Q: The target is AP-1 complex subunit sigma-1.

Target sequence: MTQLKYLLLVSRQGKIRLKKWYTAMSAGEKAKIVKDLTPTILARKPKMCNIIEYNDHKVVYKRYASLYFIVGMTPDVDNELLTLEIIHRFVETMDTYFGNVCELDIIFNFSKVYDILNEMIMCDGSIAESSRKEVLHHVTVMDTMESNDNLERVLS

Starting minibinder: PSKLERLMAQARERLSQVPPKNARDGLREIFEIFDRQLGNDDEAERRVIGVLSEMRAKFRALQ

Predicted complex (target, then binder):
């Protein structure tokens, strides 16, 4: 069973757009991961392998336009190809939801981006079995609930 | 005026000409121009995102 340790989304300038942690780590450990991986991955050439070793685990990364998706994997359940597929599915789901997703969409709608991510990857880092259609359906239901709540506040 | 202030003034002017149906593409275009020219500057980015957020709110008010 594939289980992720963390997912980071980093701009090509090294700015953090999203971070999600699926294993217990201190604030210092999280900061060190970000500090170490960001410059290392950003310096890599396009031809280099998308998989690197970091401490006791493997890290998979993939660039989509101006953003780097960086995923740490649990050592005993490594599946690099599945991890790359999950990154791809996340991008496809955002692309369908936002319409040609770009970095600015993520900046403006980071809460919705987290909603999409949380439908795909469980709190413990296990991969949800939901299809892209099911993920988008659940997110759309959340949108409807949020709109009704906001309207009720304005009218009260 | 600084390079950032000129870019932001140009962004406001350019976005004021964009019809609401094109708002997302207009905002994206401005962000990409900024990112190429000043993307390394965290304070400049915060100010540009602030202007883009303001303009986005104006577009939404027109719908």
């Amino acid at each position: 069973m594939t289980q992720l340790k963390y997912l980071l989304l980093v701009s090509r300038q090294g700015k953090i757009r999203l971070k999600k942690w699926y294993t217990a780590m201190s604030a210092g450990e999280k900061a060190k991961i970000v500090k170490d991986l960001t410059p290392t991955i950003l310096a890599r050439k396009p031809k280099m392998c998308n998989i690197i070793e970091y401490n006791d685990h493997k890290v998979v990364y993939k660039r989509y336009a101006s953003l780097y998706f960086i995923v740490g994997m649990t050592p005993d359940v490594d599946n690099e190809l599945l991890t790359l597929e999950i990154i791809h599915r996340f991008v496809e789901t955002m692309d369908t939801y936002f319409g040609n997703v770009c970095e600015l969409d993520i900046i403006f709608n980071f809460s919705k981006v987290y909603d999409i991510l949380n439908e795909m990857i469980m709190c413990d880092g296990s991969i949800a079995e939901s299809s892209r259609k099911e993920v988008l359906h659940h997110v759309t239901v959340m949108d409807t609930m949020e709109s009704n709540d906001n309207l009720e506040r304005v009218l009260s | 005026p600084s390079k950032l202030e000129r870019l932001m003034a140009q962004a406001r002017e350019r976005l004021s000409q964009v019809p609401p149906k094109n708002a997302r593409d207009g905002l994206r275009e401005i962000f990409e121009i900024f990112d190429r020219q000043l993307g390394n500057d965290d304070e400049a980015e915060r100010r540009v995102i602030g202007v883009l957020s303001e303009m986005r709110a104006k577009f939404r008010a027109l719908q």

A: All structures and binding outcomes here are computed predictions, with no measurements behind them.

Q: The first step changes the binder's Arg28 to Lys in helix 2 and Leu52 to Val in helix 3. What happens?

A: A large loss is predicted. Arg28 hydrogen-bonds to the target's Asn100 backbone and rests against its Cys102, while Leu52 meets its Leu104. The variant cannot be placed reliably on the target, perhaps because the shorter side chains fall short of these partners.

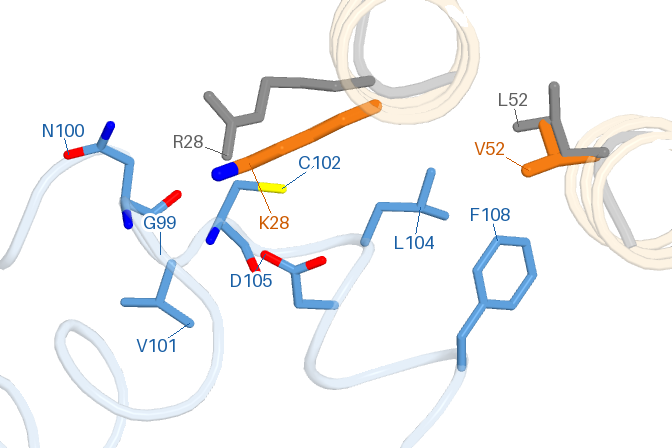
Arg28 to Lys and Leu52 to Val on the earlier pose, with old side chains gray, new ones orange and target residues, including Asn100, Cys102 and Leu104, blue. Throughout, dashed lines are the polar contacts of just the one model drawn; the discussion ignores those that don't recur across predictions.

Q: What about Ile30 to Pro, in helix 2?

A: It is predicted to impair binding severely. Ile30 has no lasting contact with the target, yet the binding mode becomes uncertain. Proline lacks the backbone NH that a helix needs, so it probably distorts helix 2.

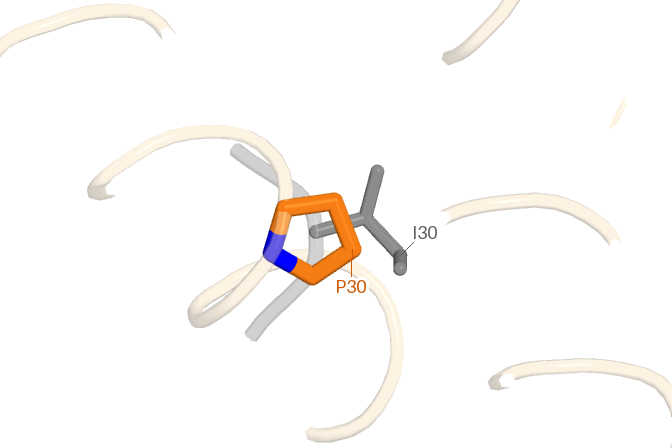
Ile30 to Pro, with no target residue close enough to show.

Q: And Asp35 to Gln in helix 2, with Glu45 to Asp in helix 3?

A: This is a predicted gain, giving the best design so far. Asp35 forms a salt bridge with the target's Arg12 but lies near its negative Glu103. Neutral Gln35 instead touches the target's Gln13 and hydrogen-bonds to its Arg17. Asp45 keeps the bridge to Arg17 and still touches the target's Lys15, though without a bridge, and the binder's Gly39 loses its backbone hydrogen bond to that lysine. Relief of charge repulsion may outweigh these losses, but neither mutation is tested alone.

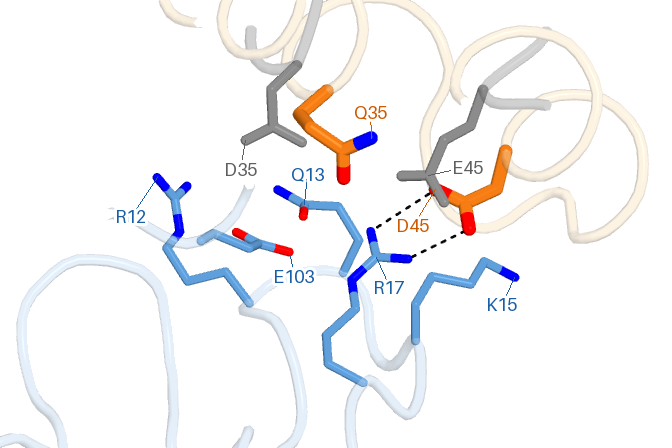
Asp35 to Gln and Glu45 to Asp, with target Arg12, Gln13, Lys15, Arg17 and Glu103.

Q: From that design, what do Asp41 to Phe in a loop and Asp42 to Glu in helix 3 do?

A: The calculation strongly disfavors them and finds no dependable complex. Asp41 grazes the target's Lys15, and Asp42 forms a salt bridge with it. Removing one negative charge and moving the other may spoil that pairing.

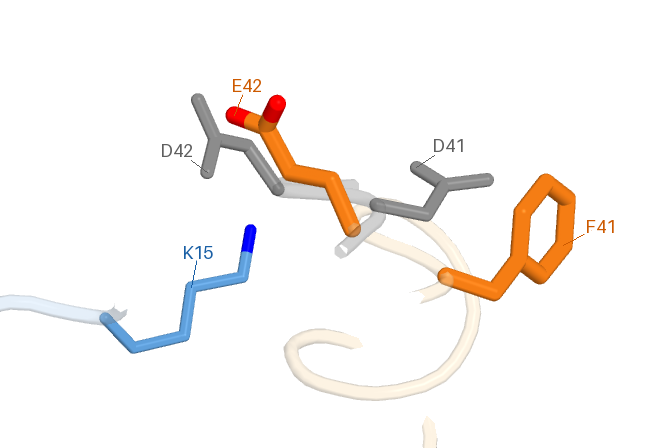
Asp41 to Phe and Asp42 to Glu, beside target Lys15.

Q: How does Arg28 to Glu fare with Asp45 to Leu?

A: The pair is predicted to be highly deleterious, leaving the binder's position unresolved. Arg28's contacts with the target's Asn100 and Cys102 are at stake, and a glutamate there may be repelled by its nearby Asp105. Leucine also cannot replace Asp45's salt bridge to target Arg17.

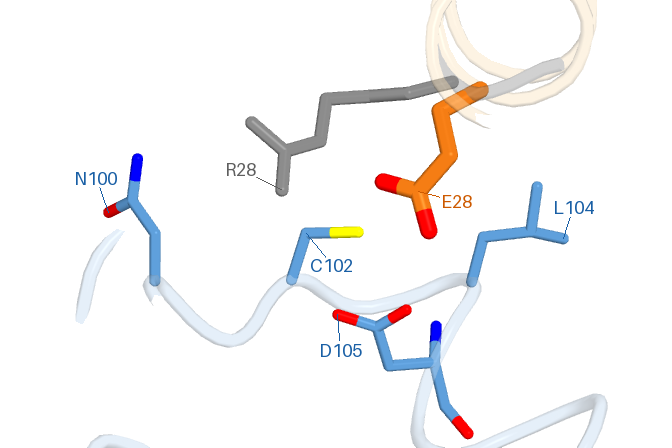
Arg28 to Glu on the earlier pose, near target Asn100, Cys102 and Asp105.

Q: What follows from Asp45 to Ser with Leu52 to Val?

A: A large predicted loss, with no trustworthy placement. Serine gives up the charge facing the target's Arg17, and valine, which suits helices less well, may not reach its Leu104. Either could be responsible.

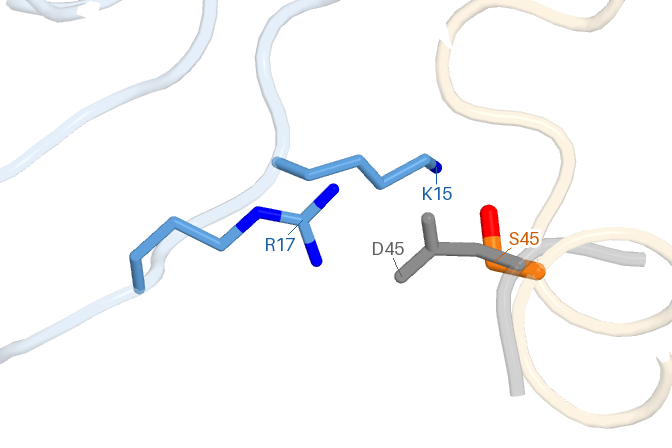
Asp45 to Ser on the earlier pose, with target Lys15 and Arg17.

Q: In helix 2, what about Arg24 to His and Leu27 to Ile?

A: They are predicted to diminish binding sharply. Arg24 hydrogen-bonds to the backbone of the target's Gly99 and Asn100 and pairs with its Asp105, while Leu27 only brushes its Leu104 and Phe108. The new contacts are uncertain, but a shorter, mostly neutral histidine is unlikely to do arginine's job.

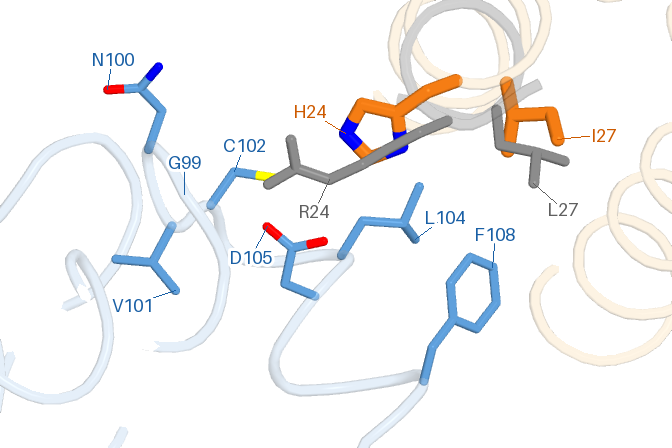
Arg24 to His and Leu27 to Ile, near target Gly99, Asn100, Leu104, Asp105 and Phe108.

Q: And Asp45 to Val with Arg56 to Lys, both in helix 3?

A: This step is heavily disfavored by the calculation, and no clear binding mode emerges. Valine cannot form the salt bridge to target Arg17, and lysine lacks the flat guanidinium group that may help Arg56 lie against target Phe108.

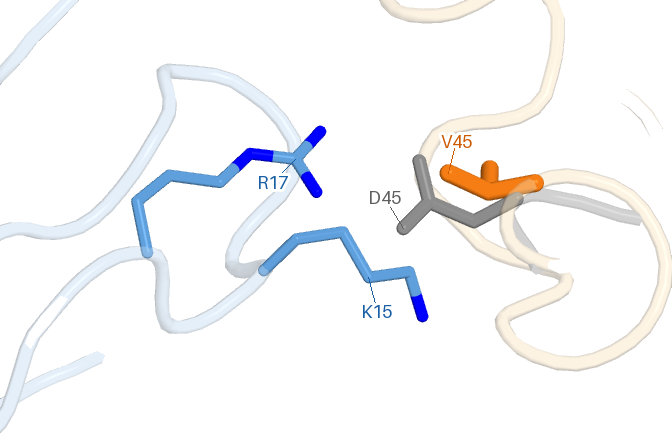
Asp45 to Val on the earlier pose, with target Lys15 and Arg17.

Q: What comes of Asn40 to Asp in the loop, plus Arg46 to Ala in helix 3?

A: They are predicted to impair binding. Asn40 hydrogen-bonds to the target's Gln13 backbone, whereas Asp40 only skims its Gln13 and Lys15, possibly because aspartate lacks the amide donor. Neither arginine nor alanine at binder position 46 contacts the target consistently, though an indirect effect is possible.

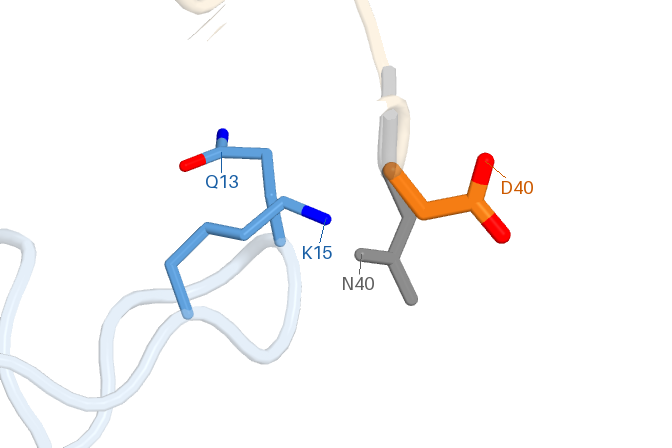
Asn40 to Asp, beside target Gln13 and Lys15.

Q: How about Arg24 to Lys with Phe31 to Met, in helix 2?

A: A loss is predicted, and the binder shifts. Lys24 keeps the bonds to the target's Gly99, Asn100 and Asp105 and adds contact with its Cys102. Phe31 covers the target's Glu103, Leu104 and Ile107, but Met31 reaches only Leu104. The binder's Arg28 lets go of target Asn100 and Cys102, and its Leu52 leaves target Leu104, although its Asn40 gains a backbone hydrogen bond to target Lys15. The aromatic ring may help seat the binder.

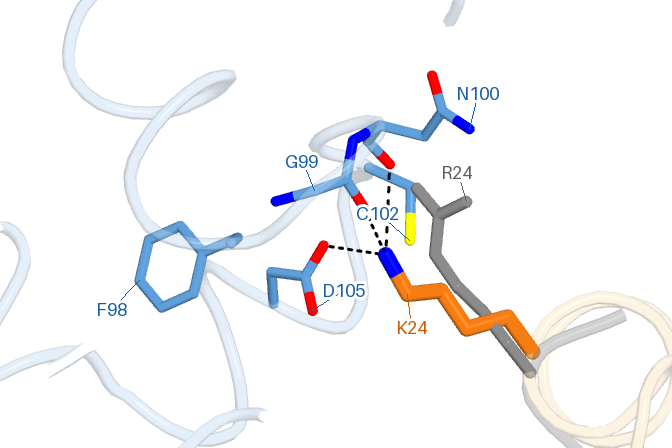
Arg24 to Lys, with the old binder laid onto the new pose, near target Gly99, Asn100, Cys102 and Asp105.

Q: What of Asp45 to Ser, now with Ser53 to Arg in helix 3?

A: The predicted loss is large, and the bound arrangement is unclear. The salt bridge to target Arg17 is again forfeited. Ser53 only just reaches target Phe108, and a long, charged arginine may fit poorly there.

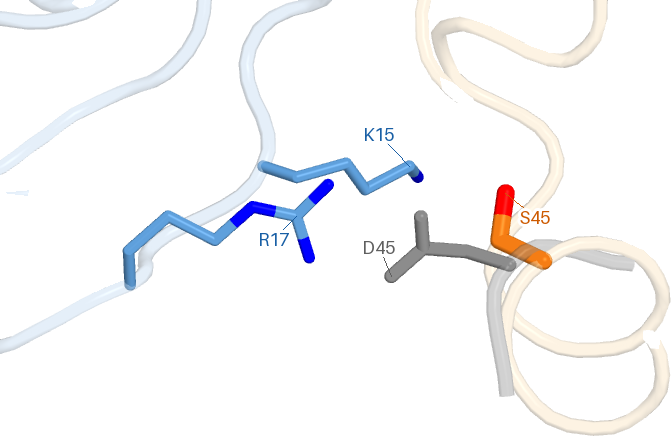
Asp45 to Ser overlaid on the earlier pose, beside target Lys15 and Arg17.

Q: Staying in helix 3, what do Ile49 to Leu and Arg56 to Lys do?

A: They are predicted to be strongly deleterious. Ile49 sits against the target's Ile107 and Arg56 against its Phe108, while the variant has no reliable fit. Both swaps are conservative, which suggests that shape matters on this hydrophobic patch.

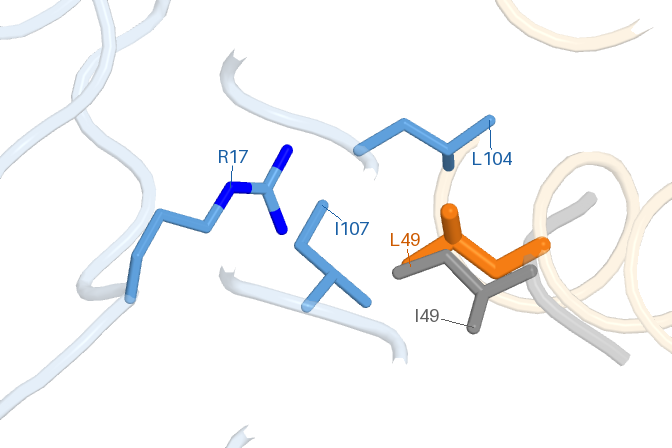
Ile49 to Leu, with target Arg17, Leu104 and Ile107.

Q: And Asn40 to His alone?

A: It is predicted to diminish binding greatly, leaving no convincing complex. The bulkier ring may be unable to reproduce Asn40's hydrogen bond to the target's Gln13 backbone, a bond that aspartate also loses.

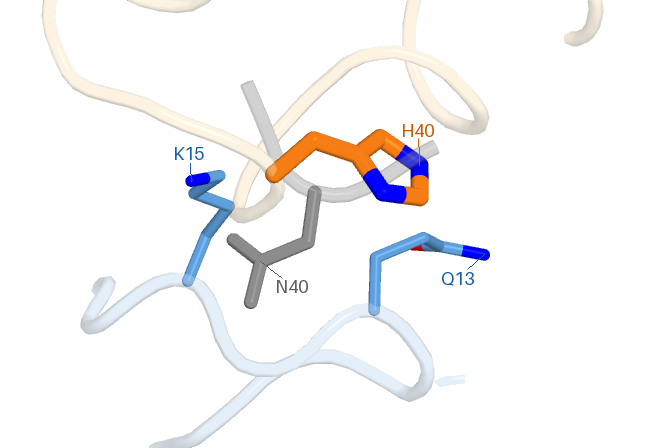
Asn40 to His on the earlier pose, near target Gln13 and Lys15.

Q: What happens with Arg28 to His and Arg56 to Asn?

A: The calculation disfavors them. His28 touches the target's Cys102 and Leu104 but lacks arginine's hydrogen bond to its Asn100 backbone. Asn56 still meets target Phe108. The missing bond may contribute, as may the loss of positive charge.

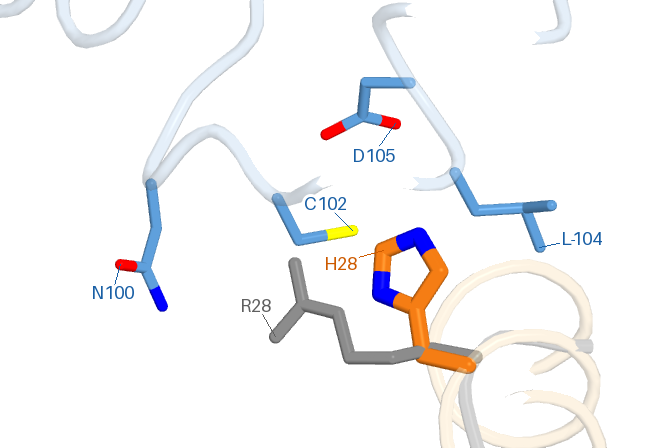
Arg28 to His, with target Asn100, Cys102 and Leu104.

Q: What about Arg36 to Glu, in helix 2?

A: It is predicted to improve binding and joins the best design so far. Arg36 has no stable target contact, while Glu36 lightly touches the target's Arg12. Replacing a positive charge with a negative one near that arginine probably makes the electrostatics more favorable.

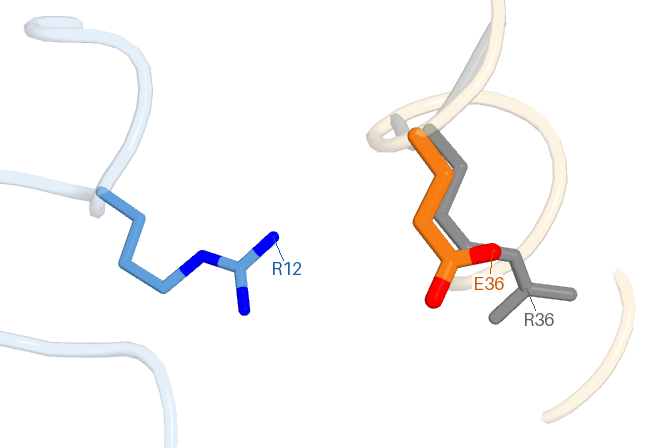
Arg36 to Glu, beside target Arg12.

Q: How does Ser16 to Ala, in helix 1, compare?

A: It is predicted to be neutral and is not kept. Neither side chain engages the target. A hydrogen bond from the binder's Asn40 to target Lys15 disappears, at no evident cost.

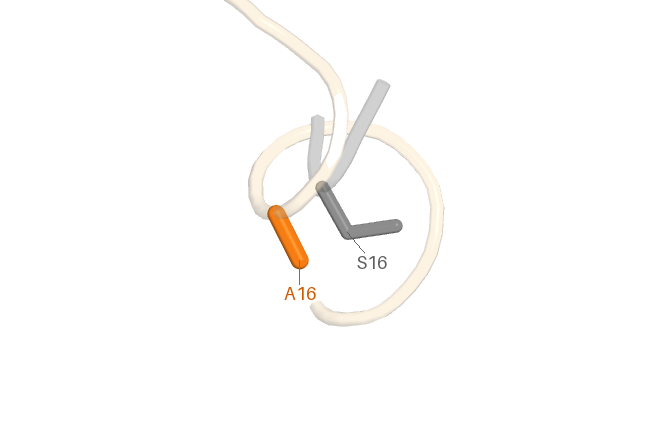
Ser16 to Ala, with no target residue near enough to draw.

Q: And Val48 to Phe with Ser53 to Leu, in helix 3?

A: The pair is predicted to boost binding greatly, and both mutations are carried forward. Leu53 packs against the target's Phe108, which serine hardly reaches, and the binder's Leu52 now meets that ring too, although its Asn40 loses the hydrogen bond to the target's Gln13 backbone. Better burial of Phe108 is a plausible cause. Binder position 48 makes no persistent target contact before or after, but could contribute through internal packing.

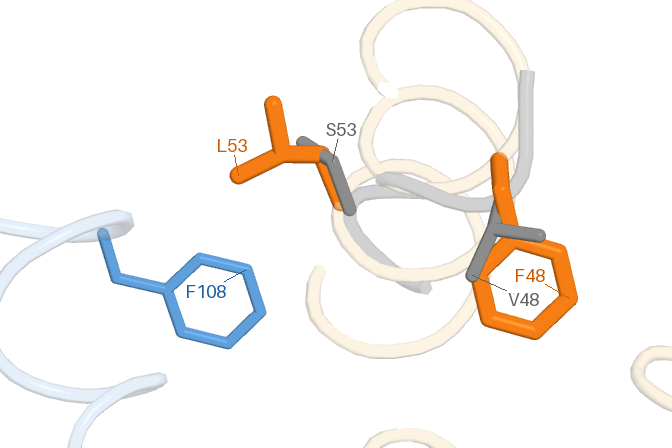
Val48 to Phe and Ser53 to Leu, with target Phe108.

Q: What does Gln17 to Asn do, in helix 1?

A: Essentially no change is predicted, so the best design so far stands. Neither residue holds a contact with the target.

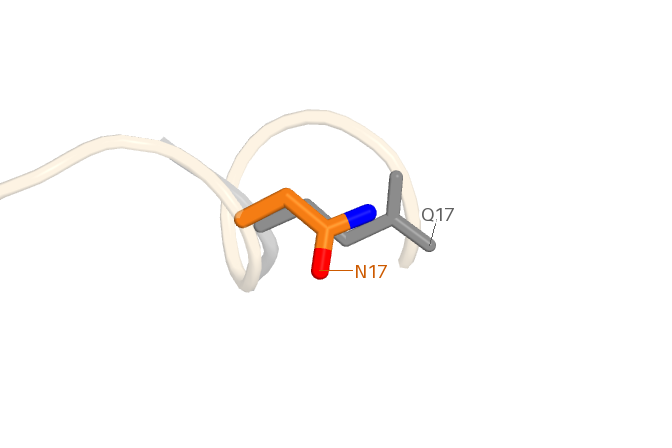
Gln17 to Asn, with no target residue within drawing range.

Q: Which design is best overall?

A: The one carrying Asp35 to Gln, Arg36 to Glu, Glu45 to Asp, Val48 to Phe and Ser53 to Leu. It shows a large predicted gain over the start, with a confidently modelled interface.

Final sequence: PSKLERLMAQARERLSQVPPKNARDGLREIFEIFQEQLGNDDEADRRFIGVLLEMRAKFRALQ

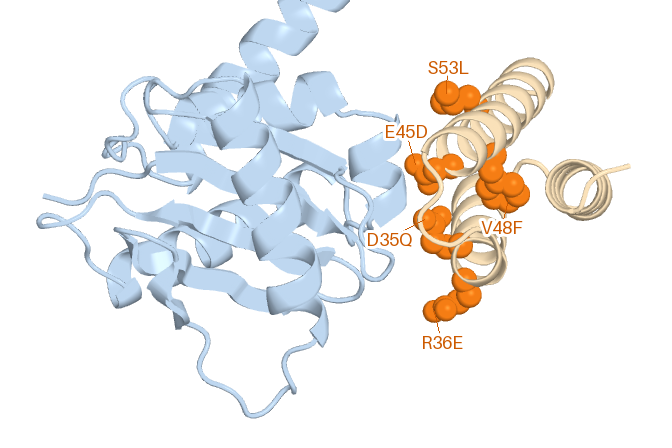
The whole final complex, with the target pale blue, the binder pale orange and side chains that differ from the start as orange spheres.

Q: What does this target want from a binder?

A: The predictions favor well-fitted hydrophobic cover for the target's Leu104, Ile107 and Phe108, supplied by the binder's Phe31, Ile49, Leu52 and Leu53, with its Arg56 also against the Phe108 ring.

On one flank they favor binder arginines: Arg24 for the target's Asp105 and its Gly99 and Asn100 backbone, and Arg28 against its Cys102. On the other they favor acids, with the binder's Glu36, Asp42 and Asp45 forming salt bridges in the final model to target Arg12, Lys15 and Arg17, respectively. Neutral binder amides lie alongside, Gln35 against target Gln13 and Asn40 against target Gln13 and Gly14.

In the binder, the predictions argue against proline at position 30 and histidine at 40. Replacing the interface arginines, removing the acid at 45, or trimming or reshaping Phe31, Ile49 and Leu52 also looks unfavorable, though that evidence comes only from paired mutations.